# Substitutions in a minibinder against SpoVG

The target is the septation regulator SpoVG from Eubacteriales.

Target sequence: MTITDIKIRKLIDEGKVRAVVSVTFDDSLVCHDIRVIAGEQREFIATPSRRTSDGTFIDIVHPINSAFRTFLEESVLKAYHEELDRRSQQQAPGE

Starting minibinder: GPEDEENLEILQVGFNDITRGEYYSEAQLSEFAAFIKKNIEIFKEAVKLQGGDKAYEKLLAVAKKKGNKELYDVVKKVRAQQ

This is the structural model for those sequences.
Amino acid sequence: MTITDIKIRKLIDEGKVRAVVSVTFDDSLVCHDIRVIAGEQREFIATPSRRTSDGTFIDIVHPINSAFRTFLEESVLKAYHEELDRRSQQQAPGE
Amino acid sequence: GPEDEENLEILQVGFNDITRGEYYSEAQLSEFAAFIKKNIEIFKEAVKLQGGDKAYEKLLAVAKKKGNKELYDVVKKVRAQQ
């Protein structure tokens, strides 16, 4: 399974959620609502979840092995930082 | 409030991720421990929703199996407050 597109849907500049991301797999399946989280020790991702009627959260889409979880997380965080860099490079120089 | 709901979601998804077996790294465990330390009352609510004392036992077992002292100590401390 490969990642064929990553789209940063939103950048959020305050709070714990810093981005909302869509990831396309094998040019065939898109997963929406992957989030970049500013953790205490590191940035990480949260995959989509749903709040149940009893107040718990269940995963809608999630990795089922550590190799893929690491690959997905690293790919999304790379895309997030590339977008932050692109945004900063578009600011006017010399202030 | 909305921030509490977001933190509750993060803690419950993290609980699920960690307790599903081989889905975690040392960095994930240490981040989860640090998140608990900053959100102790919301973590107590997450534990209640995940089965109470059984949820504590699952987290302690993972922390012990992986030798993560930070996670073990914070979960044990919070459990003692219940």

Every structure and binding outcome here comes from computation, not from measurement.

## R to T at position 20

In the binder's first helix, R20 forms a salt bridge with target D59 and rests against H62. What happens when it becomes T?

The substitution is predicted to weaken binding greatly, and the starting design remains the baseline. The mutant has no reliable modelled pose. Threonine is short and uncharged, so it probably cannot replace arginine's link to D59.

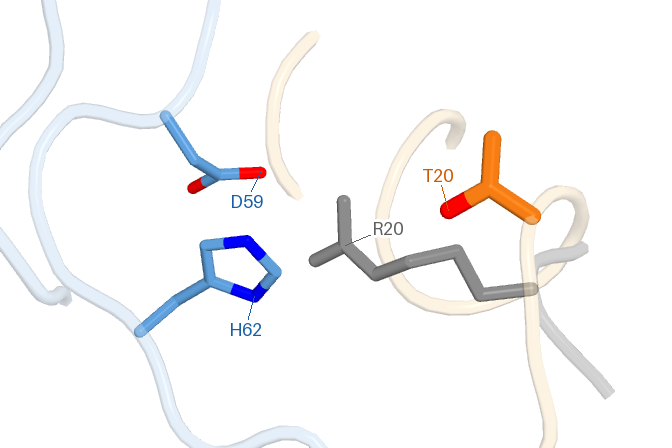
R to T at binder position 20 near target D59 and H62, with the old side chain gray, the new one orange and target residues blue. The close-ups each come from a single predicted structure, whose polar contacts are dashed; the text follows the consensus of the predictions, so the two can differ.

## I to L at position 10, R to W at position 20

Binder I10, also in the first helix, packs against target I37 and F44. How does L fare there, with W replacing the R20 that pairs with target D59?

The pair is a large predicted loss and is dropped. No dependable pose emerges. Removing the salt bridge again could be enough, though leucine's different branching may also fit the hydrophobic patch poorly.

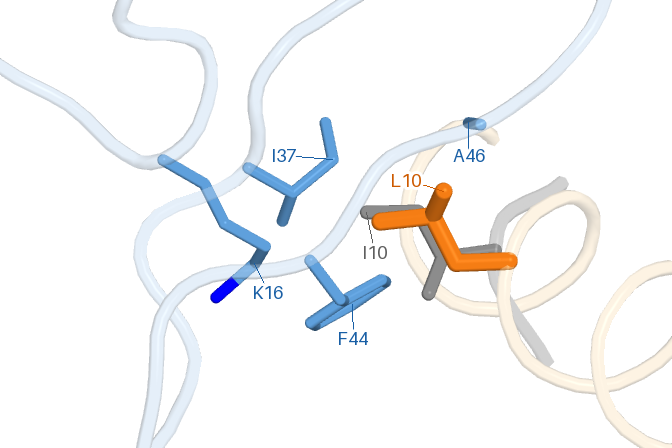
I to L at binder position 10, with target K16, I37, F44 and A46.

## E to R at position 9, Y to D at position 24

Binder E9 forms a salt bridge with target R35, hydrogen-bonds to S49 and lies against F57, while Y24, in a loop, makes no steady contact. What if they become R and D, respectively?

This mutant is predicted to strengthen binding and becomes the baseline. R9 keeps the contacts with target S49 and F57 but sits near the like charge of R35, and D24 stays out of contact. These contacts do not explain the gain, and neither substitution can be credited alone.

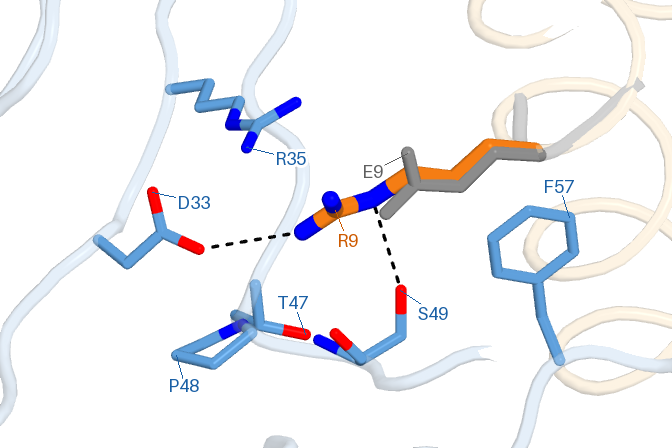
E to R at binder position 9, with target D33, R35, S49 and F57.

## Y to M at position 23

The binder's loop residue Y23 only grazes target S66. What does M do in its place?

Predicted binding is essentially unchanged, so Y23 stays. M23 packs against target R69, and the backbone of binder E22 gains a hydrogen bond to that arginine, but the new contacts bring no apparent benefit.

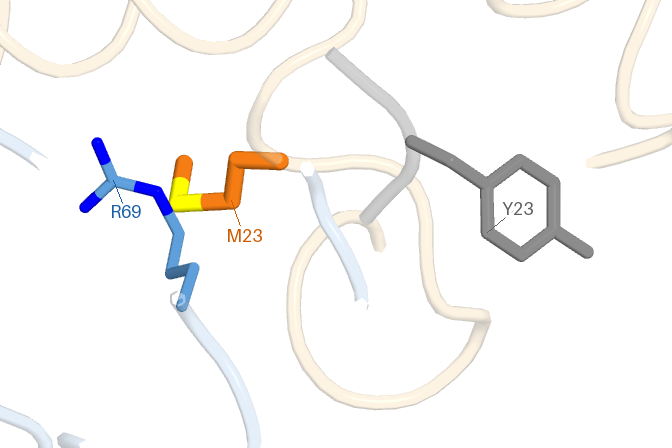
Y to M at binder position 23 near target R69, with the old binder laid onto the new pose.

## R to D at position 9, I to P at position 10

Binder R9 touches target S49 and F57, and I10 lies on I37 and F44. What follows from putting D at 9 and P at 10?

The complex is predicted to be strongly destabilized, and the baseline stands. The binder cannot be placed with confidence. Proline lacks the backbone NH that a helix needs and probably distorts this stretch, while aspartate may be too short for arginine's contacts.

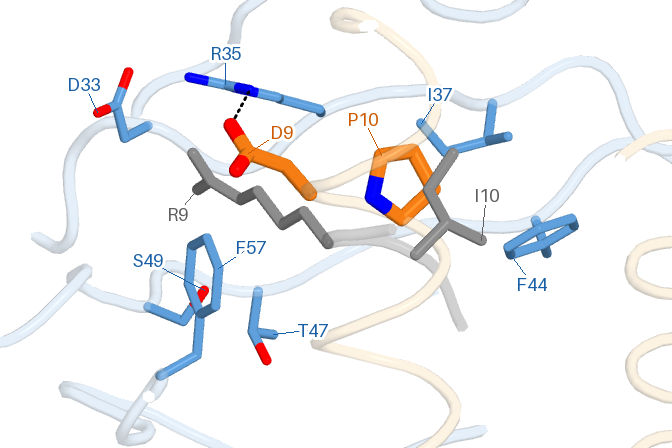
R to D at binder position 9 and I to P at 10, with target R35, I37, F44, S49 and F57.

## R to V at position 9, K to M at position 38

In the binder's second helix, K38 forms a salt bridge with target E40. How does M fare there, with V replacing the R9 that hydrogen-bonds to target S49?

The result is a predicted loss, and neither is kept. The pose is uncertain. Neither new side chain can make the polar contact of the old one, so either could contribute.

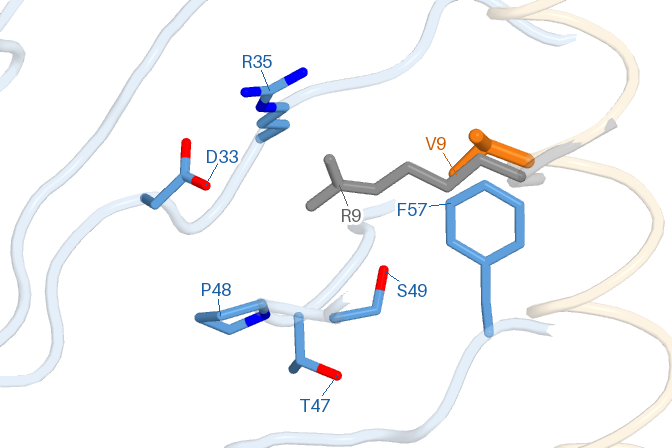
R to V at binder position 9, with target D33, R35, S49 and F57.

## E to M at position 3, R to K at position 9

Binder E3 forms a salt bridge with target K16, and R9 meets S49 and F57. What if E3 becomes M and R9 becomes K?

Together they are predicted to weaken binding, leaving the baseline as it is. M3 has no steady contact, K9 keeps only target F57, and binder I10 comes off target F44. Lysine preserves the charge but not the hydrogen bond, although the lost packing or salt bridge may matter as much.

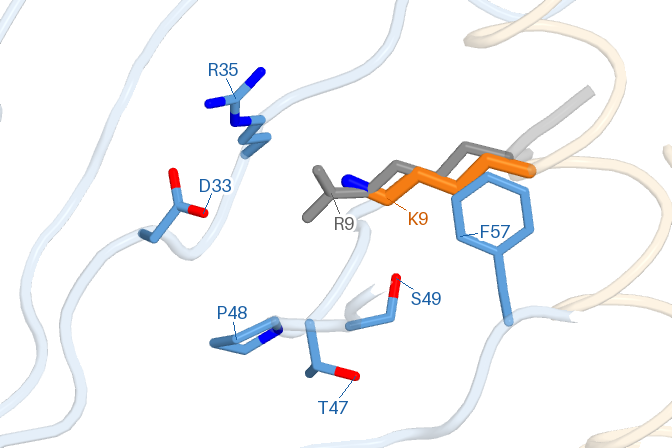
R to K at binder position 9, with target D33, R35, S49 and F57.

## Q to E at position 28, E to V at position 31

In the binder's second helix, Q28 brushes target R42, R69 and E73. Binder E31 nestles against target G39 through R42 and F44, hydrogen-bonding to the backbone of E40, Q41 and R42. What happens with E at 28 and V at 31?

A large predicted loss follows, with no trustworthy pose, and the mutant is set aside. Valine's side chain cannot accept hydrogen bonds from the target loop, a likely cause, though the new charge at 28 may add to it.

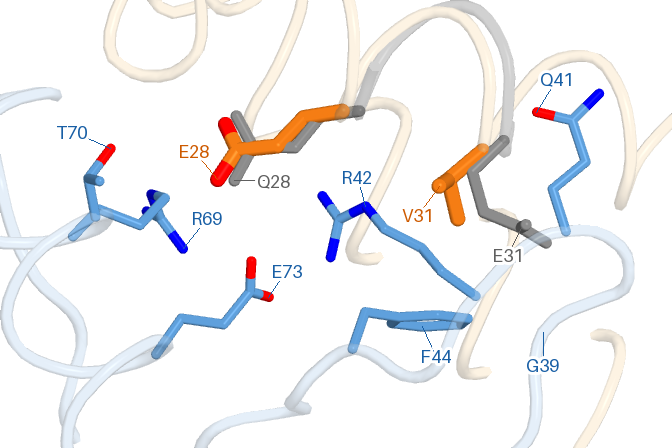
E to V at binder position 31 and Q to E at 28, with target G39, Q41, R42, F44 and E73.

## E to P at position 5, S to I at position 30

Binder E5 forms a salt bridge with target R51, while S30 hardly reaches Q41. How do P at 5 and I at 30 compare?

They are predicted to destabilize the complex and are not carried forward. The pose is unresolved. Proline removes the charge and may disturb the first helix, but its effect cannot be separated from isoleucine's.

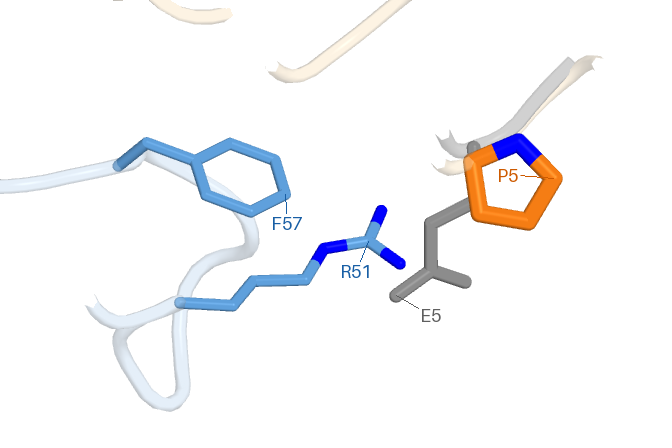
E to P at binder position 5, with target R51 and F57.

## G to V at position 14

G14, in the binder's first helix, has no steady target contact. What does V do here?

It gives a predicted gain and joins the baseline. V14 packs against target F44, probably filling space that glycine leaves empty beside the ring. Binder I10 also gains contact with target K16, and binder Y23 hydrogen-bonds to target R42 and E73, so some benefit may be indirect.

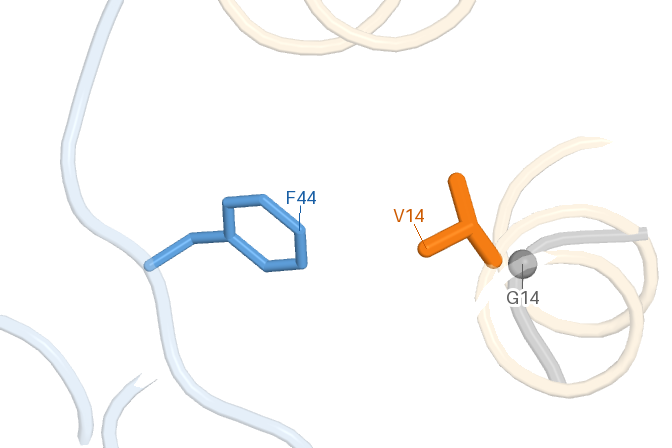
G to V at binder position 14, with target F44.

## E to V at position 5, I to F at position 10

Binder E5 pairs with target R51, and I10 now lies against K16, I37 and F44. What if they become V and F, respectively?

Binding is predicted to weaken sharply, so both are discarded. No convincing pose is found. Valine gives up the salt bridge, and phenylalanine may be too bulky for the space isoleucine fills.

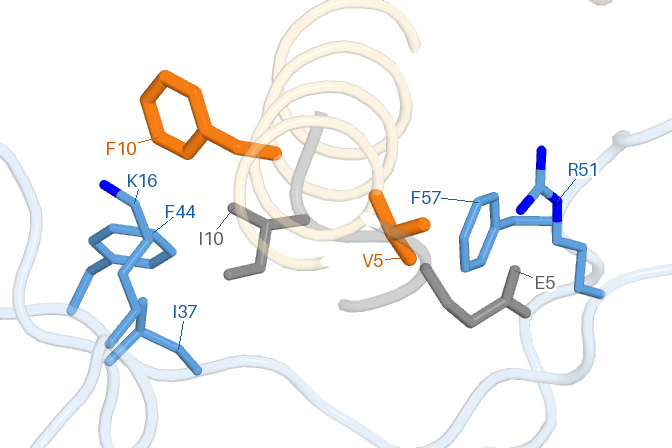
I to F at binder position 10 and E to V at 5, with target K16, I37, F44, R51 and F57.

## E to V at position 22, E to R at position 31

Binder loop residue E22 hydrogen-bonds to target H62 and touches I64, while E31 holds the target backbone from E40 to R42. What comes of V at 22 and R at 31?

The predicted loss is large, and the baseline holds. V22 lies along target I64, N65 and S66 without the hydrogen bond. R31 still touches target F44 but loses the backbone bonds and brings positive charge near R42. Binder N7 and I10 also leave target K16. As with valine at 31, the missing hydrogen-bond acceptor is a plausible cause, which new contacts elsewhere do not offset.

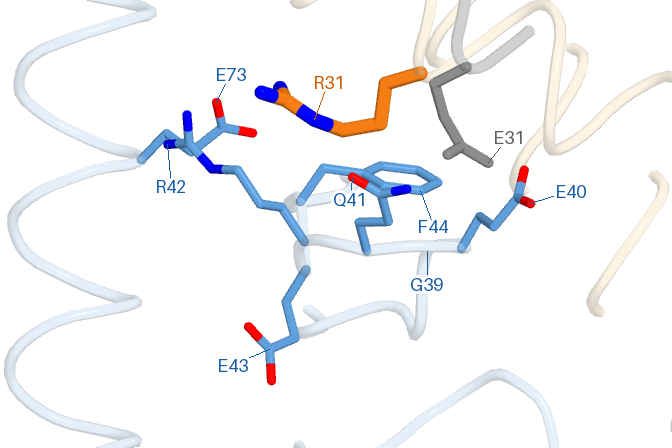
E to R at binder position 31, with target G39, E40, Q41, R42 and F44.

## Q to E at position 28

Binder Q28 now hydrogen-bonds to target R42 and packs against F44. What does E do on its own?

It is predicted to destabilize the complex, so Q28 remains. E28 loses both contacts and sits near target E73, while binder Y23 stops packing on E73 and binder N7 loses its hydrogen bond to target K16. Repulsion between the glutamates is a likely reason.

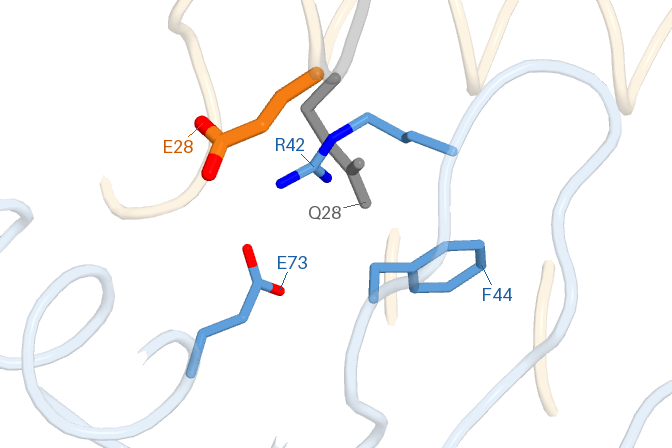
Q to E at binder position 28, with target R42, F44 and E73.

## V to H at position 13, F to M at position 35

In the binder's first helix, V13 only skims target A46, S49 and D59; in the second, F35 rests on K16. What happens with H at 13 and M at 35?

This pair is predicted to stabilize the complex and forms the new baseline. H13 hydrogen-bonds to target D59 and the backbone of I45, and packs against A46 and T47. M35 meets target F44. Histidine may reach polar partners that valine cannot, and flexible methionine may suit the aromatic ring, but their shares are unknown.

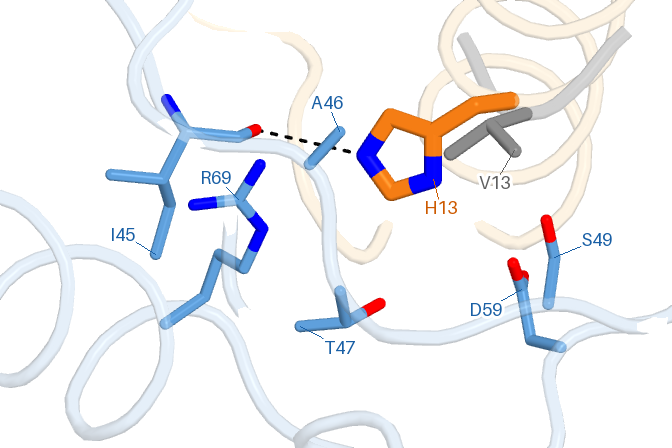
V to H at binder position 13, with target I45, A46, T47 and D59.

## Q to I at position 28, A to G at position 34

Binder Q28 hydrogen-bonds to target R42, and A34 sits against E40 and Q41. What if they become I and G, respectively?

The mutant is predicted to weaken binding substantially and is dropped. I28 packs on target F44 without the hydrogen bond, and G34 scarcely touches E40. Glycine removes a packing methyl group and tends to loosen helices, which may account for much of the loss.

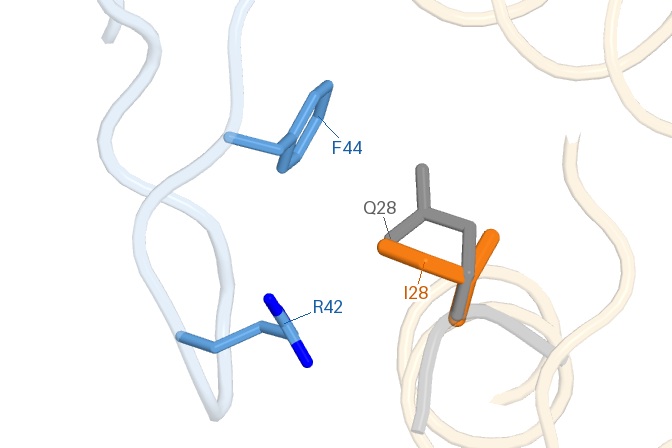
Q to I at binder position 28, with target R42 and F44.

## Q to V at position 28

What happens when binder Q28, with its hydrogen bond to target R42, becomes V and nothing else changes?

The predicted effect is neutral, and Q28 is retained. V28 only brushes target R42, while binder R20 gains contact with target H62. The hydrogen bond thus seems dispensable, which suggests that charge is glutamate's problem here and that the preceding loss owes more to G34 or isoleucine's bulk.

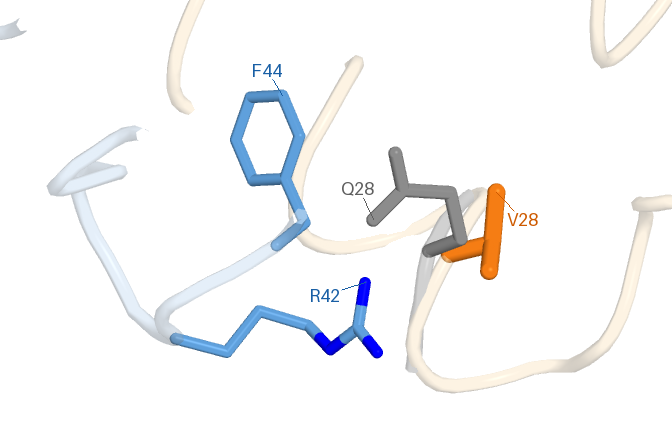
Q to V at binder position 28, with target R42 and F44.

## R to A at position 9, N to K at position 16

Binder R9 now forms a salt bridge with target D33, besides meeting S49 and F57 and lying near R35. Binder N16 lightly touches target F57 and D59. How do A at 9 and K at 16 fare?

Predicted binding stays about level, and the baseline is unchanged. A9 keeps only target F57, while the binder's K16 forms a salt bridge with target D59 and hydrogen-bonds to the F57 backbone, a bond that binder Q12 loses. Gains and losses may cancel, or arginine at 9 may matter less than its contacts suggest.

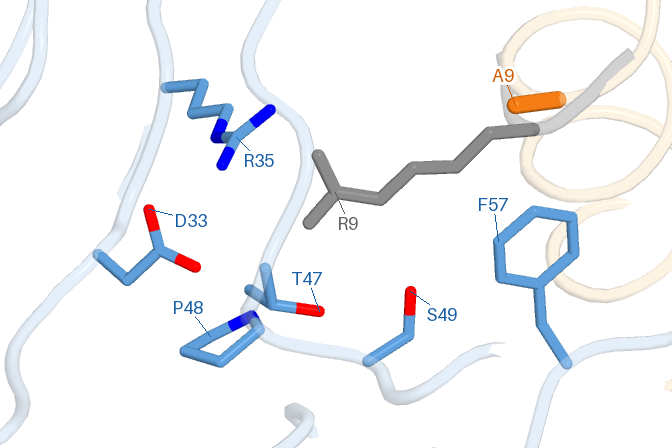
R to A at binder position 9, with target D33, R35, S49 and F57.

## Y to M at position 23, N to E at position 39

Binder Y23 now hydrogen-bonds to target R42 and E73 and packs against R69 and E73, while loop residue N39 just grazes target K16. What follows from M at 23 and E at 39?

The pair is predicted to strengthen binding and becomes the baseline. M23 keeps only the packing on target R69, and E39 still just grazes K16, so the contacts do not explain the gain. Glutamate might attract that lysine from a distance. Methionine alone is neutral on an earlier baseline, but that does not isolate either substitution here.

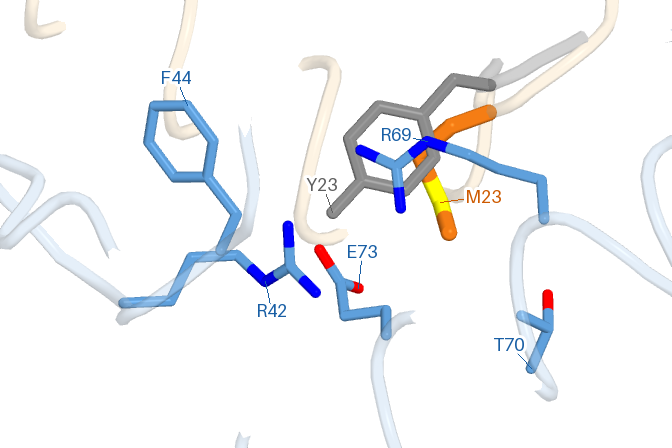
Y to M at binder position 23, with target R42, R69 and E73.

## The resulting design

The best design overall carries R9, H13, V14, M23, D24, M35 and E39. It has a confidently modelled interface and a large predicted gain over the start.

Final sequence: GPEDEENLRILQHVFNDITRGEMDSEAQLSEFAAMIKKEIEIFKEAVKLQGGDKAYEKLLAVAKKKGNKELYDVVKKVRAQQ

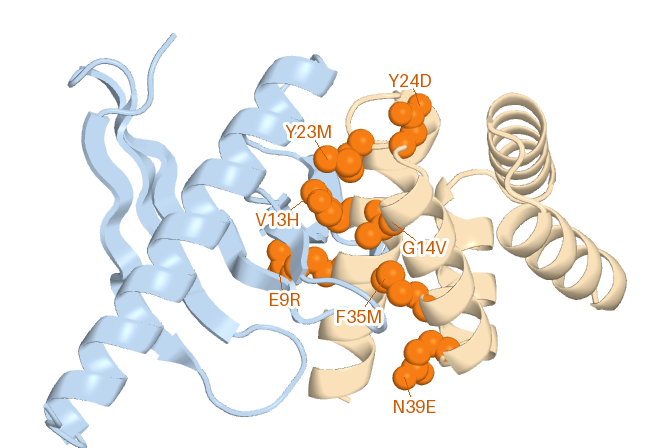
The whole final complex, with the target pale blue, the binder pale orange and side chains that differ from the start as orange spheres.

## What does SpoVG want from a binder?

The predictions favor modest hydrophobic side chains around target I37 and F44: isoleucine at binder position 10 and valine at 14, the latter supported by a single substitution. Binder E5, L8 and R9 cover target F57.

Around this packing, they favor well-matched polar groups. Binder R20 pairs with target D59, E31 accepts hydrogen bonds from the target backbone at E40 to R42, and H13 bonds to the backbone of target I45. Salt bridges from binder E5, D17 and K38 to target R51, R69 and E40, respectively, complete the interface. Apart from R20, the evidence for these comes from paired substitutions or modelled contacts alone.

Binder position 28 accepts glutamine or valine, and 23 accepts tyrosine or methionine. The predictions disfavor negative charge at 28 and giving up arginine at 20. Less directly, they argue against replacing I10 or E31, putting proline in the first helix, or putting glycine at 34.